The target is a 2'-5' RNA ligase from Micrococcales, one of a family of enzymes named for joining RNA ends through a 2'-5' linkage; the sequence may be a single domain of the protein.

Target sequence: MTDPELLRSLRGQQYLVLRPVADVAKFYDDEQRSLRGLLQTSLPCPHTGHVTLRGFFEPERVQPLGDALAGWAQLQAPIDLRVAAVDGFPTPFQIVIARAERSPSLVSAYTTLTEMLDTSDFRRIGELPLDEWVFHLSLLYASALPEFAWLALHGQSRRDLASVPAEVITSAEYVWYDDDGEHTEVLPLGTDHY

The binder is a minibinder of 79 residues, and its starting sequence serves as the first baseline.

Starting binder: MSTYKLKRVIKFLSKDNKIQILKEDPKELEFVLTRFGIIVIIRIRLKDNILDIEVEGMDLDEATKEKIKELIKDEYQAK

Backbone model:
Amino acid sequence: MTDPELLRSLRGQQYLVLRPVADVAKFYDDEQRSLRGLLQTSLPCPHTGHVTLRGFFEPERVQPLGDALAGWAQLQAPIDLRVAAVDGFPTPFQIVIARAERSPSLVSAYTTLTEMLDTSDFRRIGELPLDEWVFHLSLLYASALPEFAWLALHGQSRRDLASVPAEVITSAEYVWYDDDGEHTEVLPLGTDHY
Amino acid sequence: MSTYKLKRVIKFLSKDNKIQILKEDPKELEFVLTRFGIIVIIRIRLKDNILDIEVEGMDLDEATKEKIKELIKDEYQAK
Repeated sequence: MTDPELLRSLRGQQYLVLRPVADVAKFYDDEQRSLRGLLQTSLPCPHTGHVTLRGFFEPERVQPLGDALAGWAQLQAPIDLRVAAVDGFPTPFQIVIARAERSPSLVSAYTTLTEMLDTSDFRRIGELPLDEWVFHLSLLYASALPEFAWLALHGQSRRDLASVPAEVITSAEYVWYDDDGEHTEVLPLGTDHY
Repeated sequence: MSTYKLKRVIKFLSKDNKIQILKEDPKELEFVLTRFGIIVIIRIRLKDNILDIEVEGMDLDEATKEKIKELIKDEYQAK
């Protein structure tokens, strides 16, 4: 990320994400390329696909937060990430997404994260109950489209996936932003067994 | 003009979304808008002139940005 205005808007924030590197990443890149091929105008999109688990606003406690998240990560089994559909979030957001299945390991990672954070005073942003949280990778940001064009794009792209892209995630990523830019720390997950 | 008077904007956005205030001072309101697992940071900056209102949101459609500006103008022009 190199946009100074975007970087200033992210300063003080932190995110915990899952970043596929195998079959889900391949699907993401191919689908994003296909979506861009449908459009006459360039729309913004993430450079790499990722699933956000939680956001934070802890400009003064970057390291303590990272330490807590590393502790959480070590207690997680590897996460089974599976993409069930291409779908979208409606106006006012207008985002084409890859929607992830609620696998047991993904759900457990999300819920145990909430349980750990409930014992802390870290400032969470964007947290929702599990039943309101849609696990997803954002493919394309279409907020610049008028709603009728968005509805056409969404209708053309949405579909269930018969051959479910899937991979096993073995680490989470802790991402934070400061005046020097975006920083990432890899947080290894635990193993299924000792 | 002051961001402390943006009650109609907040009420409009909170119908379908969770809102968390990040920063609030007389000329700038920064907040999180959340639904579905989306985290959108919105910044409203008030200038010295009511016709010079800035609304920024990377993932917010233009019609919604214009509605926000309209609500702000109505709020400050109501007597």

The site on the target has two characters. One part is greasy and aromatic, with Phe57, Phe89, Phe93 and Ile95 on strands and loops. The other is a loop from Arg123 to Leu128, which offers backbone groups for hydrogen bonding. Near the edge lie polar residues such as Ser9 and Gln13.

The starting binder meets the site mainly with its strands. The side chains of its Lys18 and Gln20 hydrogen-bond to the backbone of the target's 123–128 loop, while its Ile38 and Ile39 pack against hydrophobic surface. Structures and changes in binding alike are computed here, not measured. Each variant below is compared with the baseline, meaning the best design so far.

## p.Gln20Met + p.Ile39Leu

Carrying p.Gln20Met + p.Ile39Leu, the protein is probably a weaker binder than the baseline, which stays in place. Gln20, on the binder's first strand, hydrogen-bonds through its side chain to the backbone of the target's Arg124 and Gly126, and packs on Ile125. Met20 keeps only slight contact with Arg124 and Ile125. Residue 39, on the third strand, touches Tyr15, Ile125 and Gly126 as either isoleucine or leucine. The loss of Gln20's hydrogen bonds may explain the result, since methionine's side chain cannot replace them, but the two mutations were not separated.

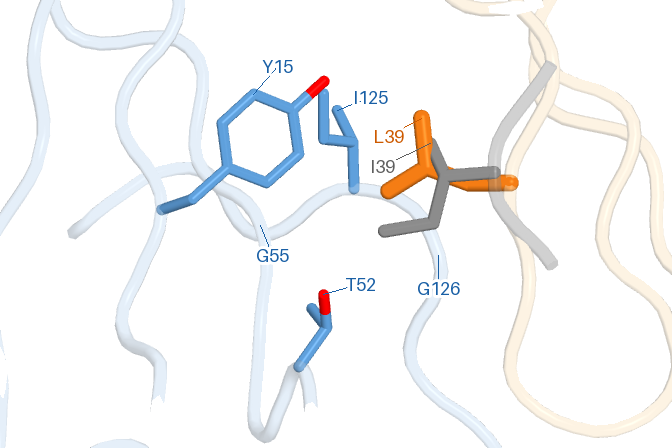
Close-up of p.Ile39Leu, with the old side chain in gray, the new one in orange and the target's Tyr15, Thr52, Gly55, Ile125 and Gly126 in blue. Here and below, any dashes link polar atoms that lie close in one sampled model; a bond that most other predictions lack is treated as absent in the text.

## p.Phe36Leu + p.Ile38Asn

Upon p.Phe36Leu + p.Ile38Asn, the complex with the target is predicted to form less readily than the baseline's, so neither mutation is kept. Binder residue 36 sits in a loop, where phenylalanine packs on the target's Phe89 and Pro90. Leu36 packs on Phe89 and Val134 instead, and keeps the backbone hydrogen bond with Val134. On the neighboring strand, Ile38 packs on Phe89, Phe93 and Ile95; Asn38 loses Ile95. A polar asparagine probably suits this hydrophobic pocket poorly, though the share of each mutation is unknown.

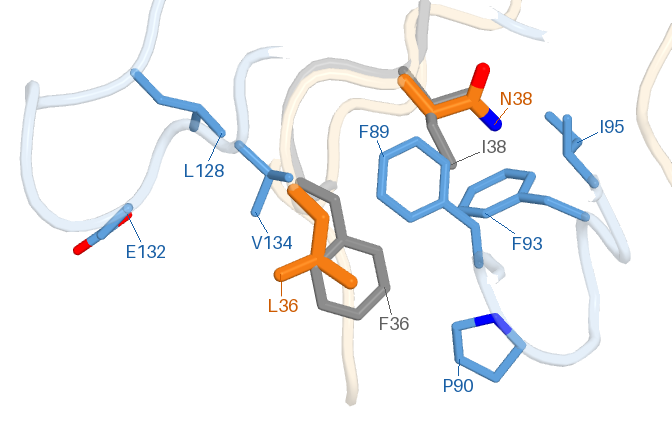
Close-up of p.Phe36Leu and p.Ile38Asn near the target's Phe89, Pro90, Phe93, Ile95, Leu128, Glu132 and Val134.

## p.Ile39Pro

Once p.Ile39Pro is in the sequence, affinity is expected to be lower, and the baseline remains unchanged. Pro39 still packs on the target's Ile125 and Gly126 but loses Tyr15. The whole binder also shifts in the model: Phe36 gives up its backbone hydrogen bond with Val134, and Ile38 no longer packs on Ile95. Proline is rigid and has no backbone N–H, so it probably fits badly in the middle of a strand. Here the mutation stands alone, so the predicted loss belongs to it.

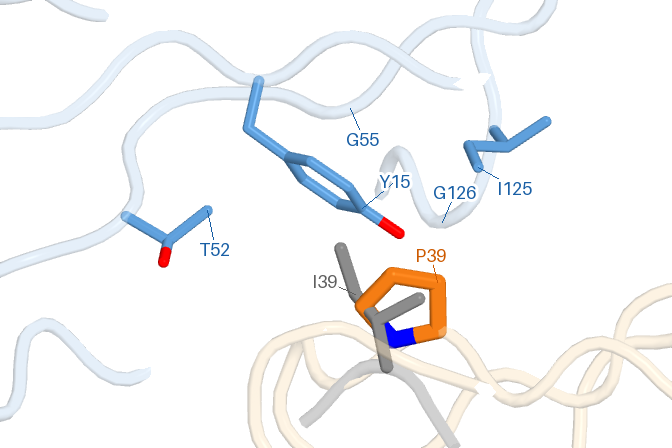
Close-up of p.Ile39Pro beside the target's Tyr15, Thr52, Gly55, Ile125 and Gly126.

## p.Phe36Gly + p.Ile42Val

The variant p.Phe36Gly + p.Ile42Val is worth a look, because it is predicted to improve binding to the target, and it becomes the new baseline. Gly36 has no side chain to pack on Phe89 and Pro90, but its backbone hydrogen bond with the target's Val134 survives. Residue 42, on the third strand, has no steady contact with the target before or after. The binder settles differently: Lys18 now packs on Leu128 and Arg35 on Pro90, while Leu22 loses Phe57. Removing the bulky ring may permit this shift, but the contacts do not settle the matter, and a contribution from Val42 cannot be excluded.

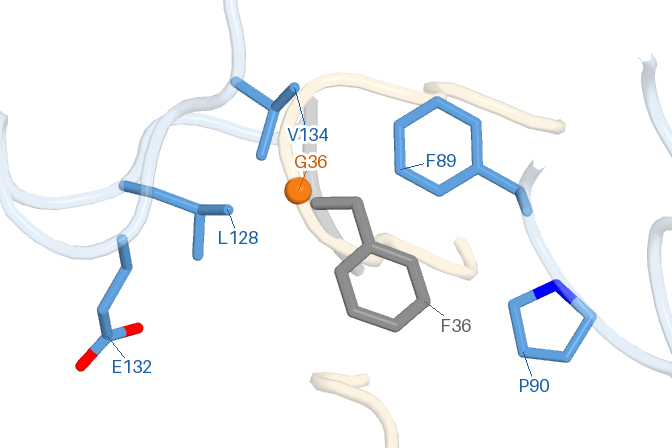
Close-up of p.Phe36Gly near the target's Phe89, Pro90, Leu128, Glu132 and Val134.

## p.Asp61Asn

Annotation for the binder: p.Asp61Asn is predicted to make it bind the target no differently, and the baseline keeps its aspartate. Asp61 lies in the loop before the second helix and shares a backbone-to-backbone hydrogen bond with the target's Pro92. Asn61 retains that bond, adds a hydrogen bond to Gln94 and packs on Thr91, Pro92 and Gln94. Elsewhere, Glu56 stops packing on Ser9, which may offset some of the gain. Extra contacts in a model do not guarantee a better prediction.

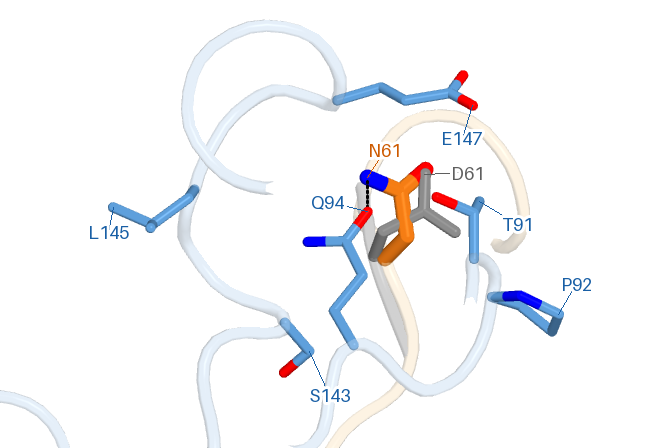
Close-up of p.Asp61Asn with the target's Thr91, Pro92, Gln94, Ser143, Leu145 and Glu147.

## p.Asp61Ser

Carrying p.Asp61Ser, the protein is probably no different a binder from the baseline, which again stands. The smaller, uncharged serine keeps the backbone hydrogen bond with the target's Pro92, the one contact Asp61 makes in this baseline. Because that bond does not depend on the side chain, it is reasonable that changing the side chain matters little here.

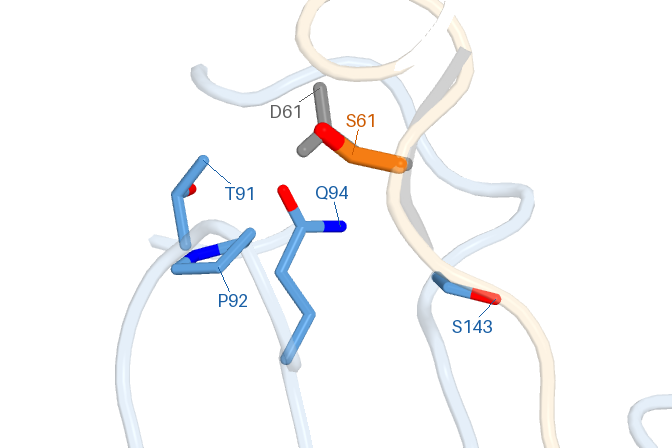
Close-up of p.Asp61Ser with the target's Thr91, Pro92, Gln94 and Ser143.

## p.Ile38Glu + p.Ile41Val

Upon p.Ile38Glu + p.Ile41Val, the complex is predicted to form less readily, and the baseline is retained. Ile38 packs on the target's Phe89, Phe93, Ile95 and His136. Glu38 still lies against the first three and gains hydrogen bonds to His136 and Ser138. On the same strand, Ile41 packs on Gln13, whereas the shorter Val41 makes only slight contact. The new hydrogen bonds may not repay the cost of placing a charge among hydrophobic side chains, although Val41 could share the blame.

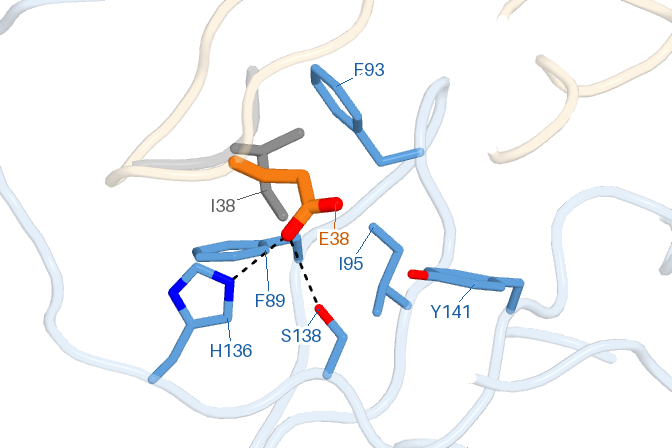
Close-up of p.Ile38Glu among the target's Phe89, Phe93, Ile95, His136, Ser138 and Tyr141.

## p.Ile38Phe + p.Glu62Lys

Once p.Ile38Phe + p.Glu62Lys is in the sequence, affinity is expected to be lower, and the baseline does not change. Phe38 remains hydrophobic, packing on the target's Phe89, Phe93 and Ile95, and trades His136 for Tyr141. Nearby, Val40 loses its contact with Phe93. Residue 62, on the second helix, only grazes Ser143 in either form, despite the reversal of charge. The larger ring at 38 may crowd its neighbors, but the pair leaves this unproven.

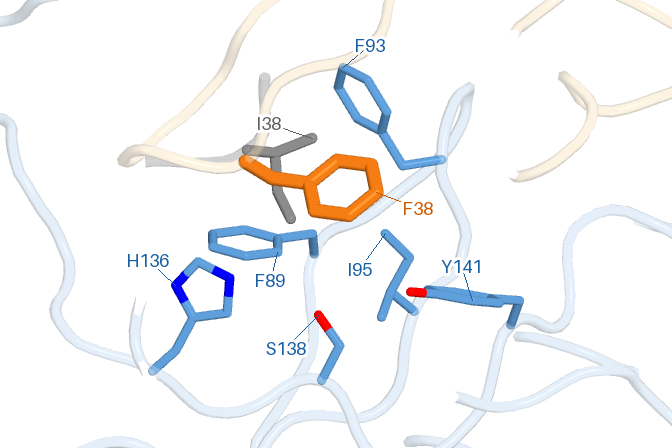
Close-up of p.Ile38Phe among the target's Phe89, Phe93, Ile95, His136, Ser138 and Tyr141.

## p.Leu33Asn + p.Ile39Thr

The variant p.Leu33Asn + p.Ile39Thr is worth a look, because it is predicted to impair binding to the target, and by a large margin; the baseline is kept. Before the change, Leu33 on the second strand packs on the target's Phe93, and Ile39 packs on Ile125, Gly126 and Trp133. Afterward the model finds no reliable placement for the binder, so no new contacts can be read. Both mutations replace a hydrophobic side chain with a polar one, a likely source of trouble, but which of them does more harm is unknown.

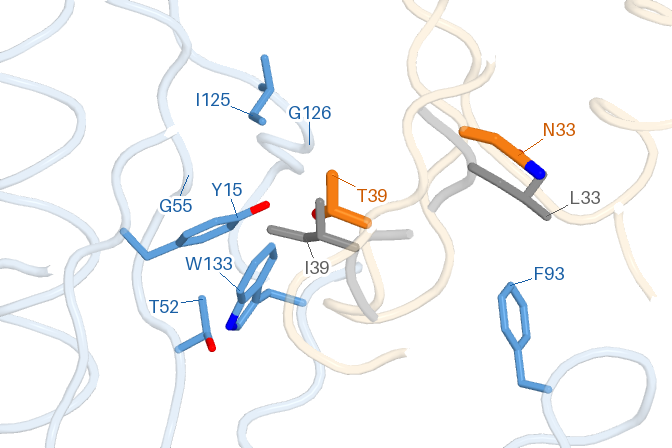
Close-up of p.Ile39Thr and p.Leu33Asn near the target's Tyr15, Thr52, Gly55, Phe93, Ile125, Gly126 and Trp133.

## p.Asn17Arg + p.Arg43Phe

Annotation for the binder: p.Asn17Arg + p.Arg43Phe is predicted to make it bind the target no differently, so the baseline carries on. In a loop, Asn17 packs on the target's Phe93, while Arg17 only brushes Pro92. At the end of the third strand, Arg43 has slight contact with Ser9 and Gln13, and Phe43 has no steady contact. Glu56 also loses a hydrogen bond to Gln13. These peripheral contacts seem to count for little, unless the two mutations offset each other.

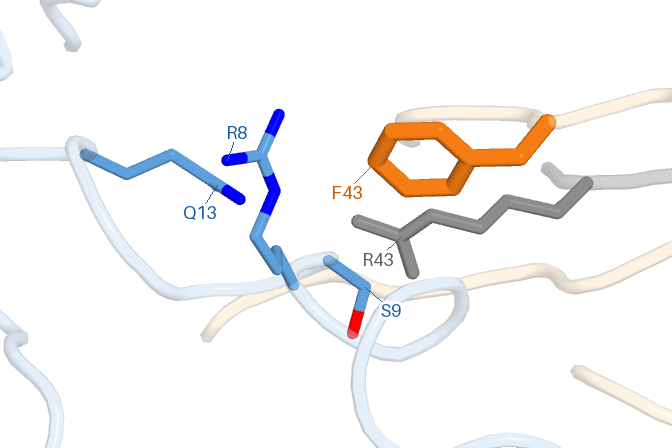
Close-up of p.Arg43Phe near the target's Arg8, Ser9 and Gln13.

## p.Met58Ala

Carrying p.Met58Ala, the protein is probably no different a binder from the baseline, which stays. Met58, in the loop after the fourth strand, packs on the target's Phe93 and Ile95. The much smaller Ala58 keeps Ile95 and touches Tyr141 in place of Phe93. Some hydrophobic contact therefore survives, which may be why the shorter side chain is tolerated.

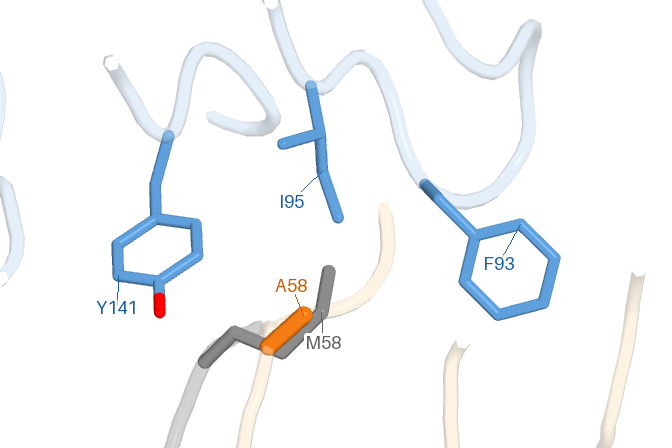
Close-up of p.Met58Ala with the target's Phe93, Ile95 and Tyr141.

## p.Glu56Ser

Upon p.Glu56Ser, the complex is predicted to form more readily, and the variant becomes the new baseline. On the fourth strand, Glu56 packs on the target's Ser9 and hydrogen-bonds to Gln13. Ser56 keeps both contacts and adds a side-chain hydrogen bond to the backbone of Ser9. The small, neutral serine probably suits this polar spot better than a longer, charged glutamate. As a single mutation, it earns the predicted gain by itself.

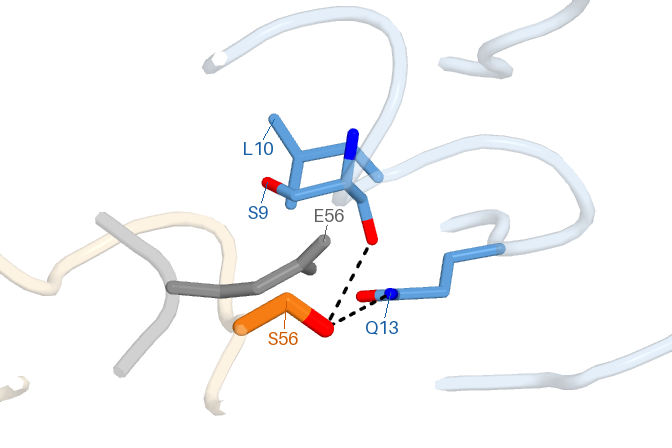
Close-up of p.Glu56Ser with the target's Ser9, Leu10 and Gln13.

## p.Arg35Lys + p.Lys65Glu

Once p.Arg35Lys + p.Lys65Glu is in the sequence, affinity is expected to be unchanged, and the baseline holds. Lys35, on the second strand, packs on the target's Pro90 and Phe93 just as Arg35 does, and keeps the positive charge. On the second helix, residue 65 has only slight contact, with Leu6 and Ser9 as lysine and with Leu6 alone as glutamate. The preserved contacts at 35 fit the result.

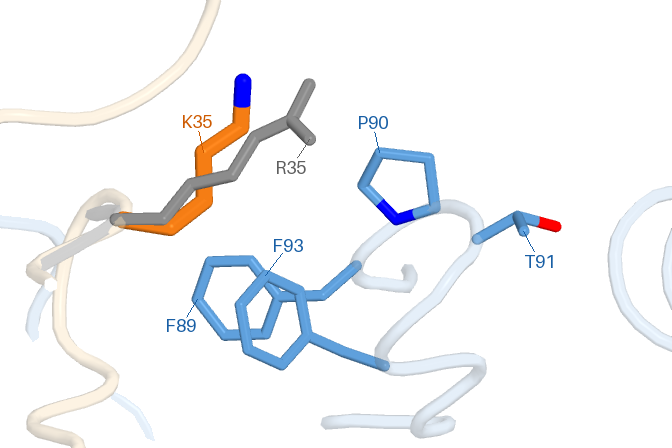
Close-up of p.Arg35Lys with the target's Phe89, Pro90, Thr91 and Phe93.

## p.Ala63Asp

The variant p.Ala63Asp is worth a look, because it is not predicted to move binding to the target; the baseline keeps alanine. Ala63, on the second helix, packs on the target's Ser143 and Ala144. Asp63 holds on to Ala144 but loses Ser143. The added charge forms no new contact, and the small loss appears to matter little.

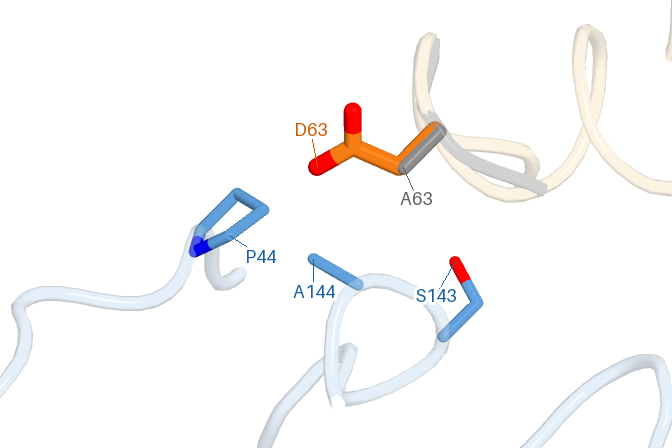
Close-up of p.Ala63Asp with the target's Pro44, Ser143 and Ala144.

## p.Leu33Ile

Annotation for the binder: p.Leu33Ile is predicted to make it bind the target no differently, and the baseline is left as it is. In this baseline, residue 33 has no steady contact with the target as either leucine or isoleucine. The two side chains are alike in size and both hydrophobic, so a neutral result is unsurprising.

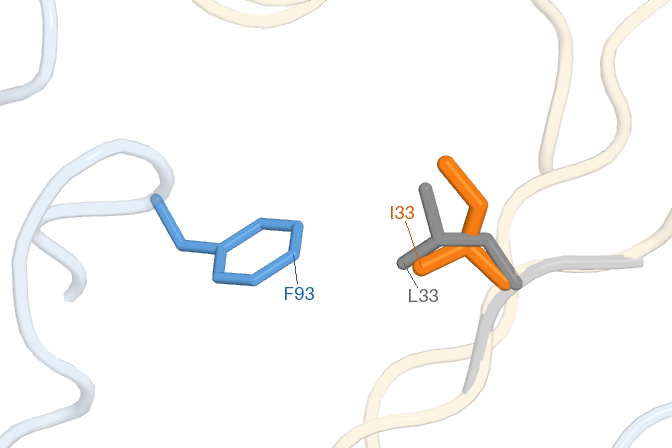
Close-up of p.Leu33Ile with the target's Phe93.

## The resulting binder

The best design overall is the variant that introduced Ser56, which also carries Gly36 and Val42. It is predicted to bind far better than the starting binder.

Final binder: MSTYKLKRVIKFLSKDNKIQILKEDPKELEFVLTRGGIIVIVRIRLKDNILDIEVSGMDLDEATKEKIKELIKDEYQAK

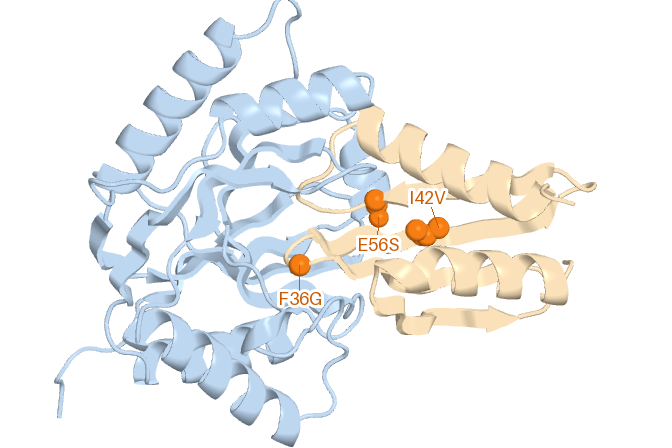
The whole final complex, with the target in pale blue, the binder in pale orange and the side chains that differ from the start as orange spheres.

## What this target wants from a binder

The predictions favor a hydrophobic core on the binder's third strand. Ile38 faces the target's Phe89, Phe93 and Ile95, and asparagine, glutamate and phenylalanine there all came with predicted losses, though always beside a second mutation. Ile39 faces Ile125, Gly126 and Trp133. Proline alone is predicted to hurt at this position; leucine and threonine appeared only in weaker pairs, so their own effects remain open.

Around that core, the target's 123–128 loop calls for side chains that can hydrogen-bond to its backbone, as Lys18 and Gln20 do. Replacing Gln20 with methionine looks unwise, with the caution that Leu39 came with it. At 56, beside Ser9 and Gln13, a small, neutral, hydrogen-bonding serine is favored over glutamate. At 36, glycine appears in a better variant and leucine in a worse one, both in pairs, so a bulky side chain there seems unnecessary rather than proven harmful.

Other positions look forgiving. Residue 61 accepts aspartate, asparagine or serine, 58 accepts methionine or alanine, and 63 accepts alanine or aspartate. Residue 33 takes leucine or isoleucine, but asparagine there belonged to the pair with the largest predicted loss. Overall, the predictions favor keeping the strand core hydrophobic and well fitted, matching the loop's backbone with polar side chains, and avoiding proline at 39 and polar or charged groups at 38.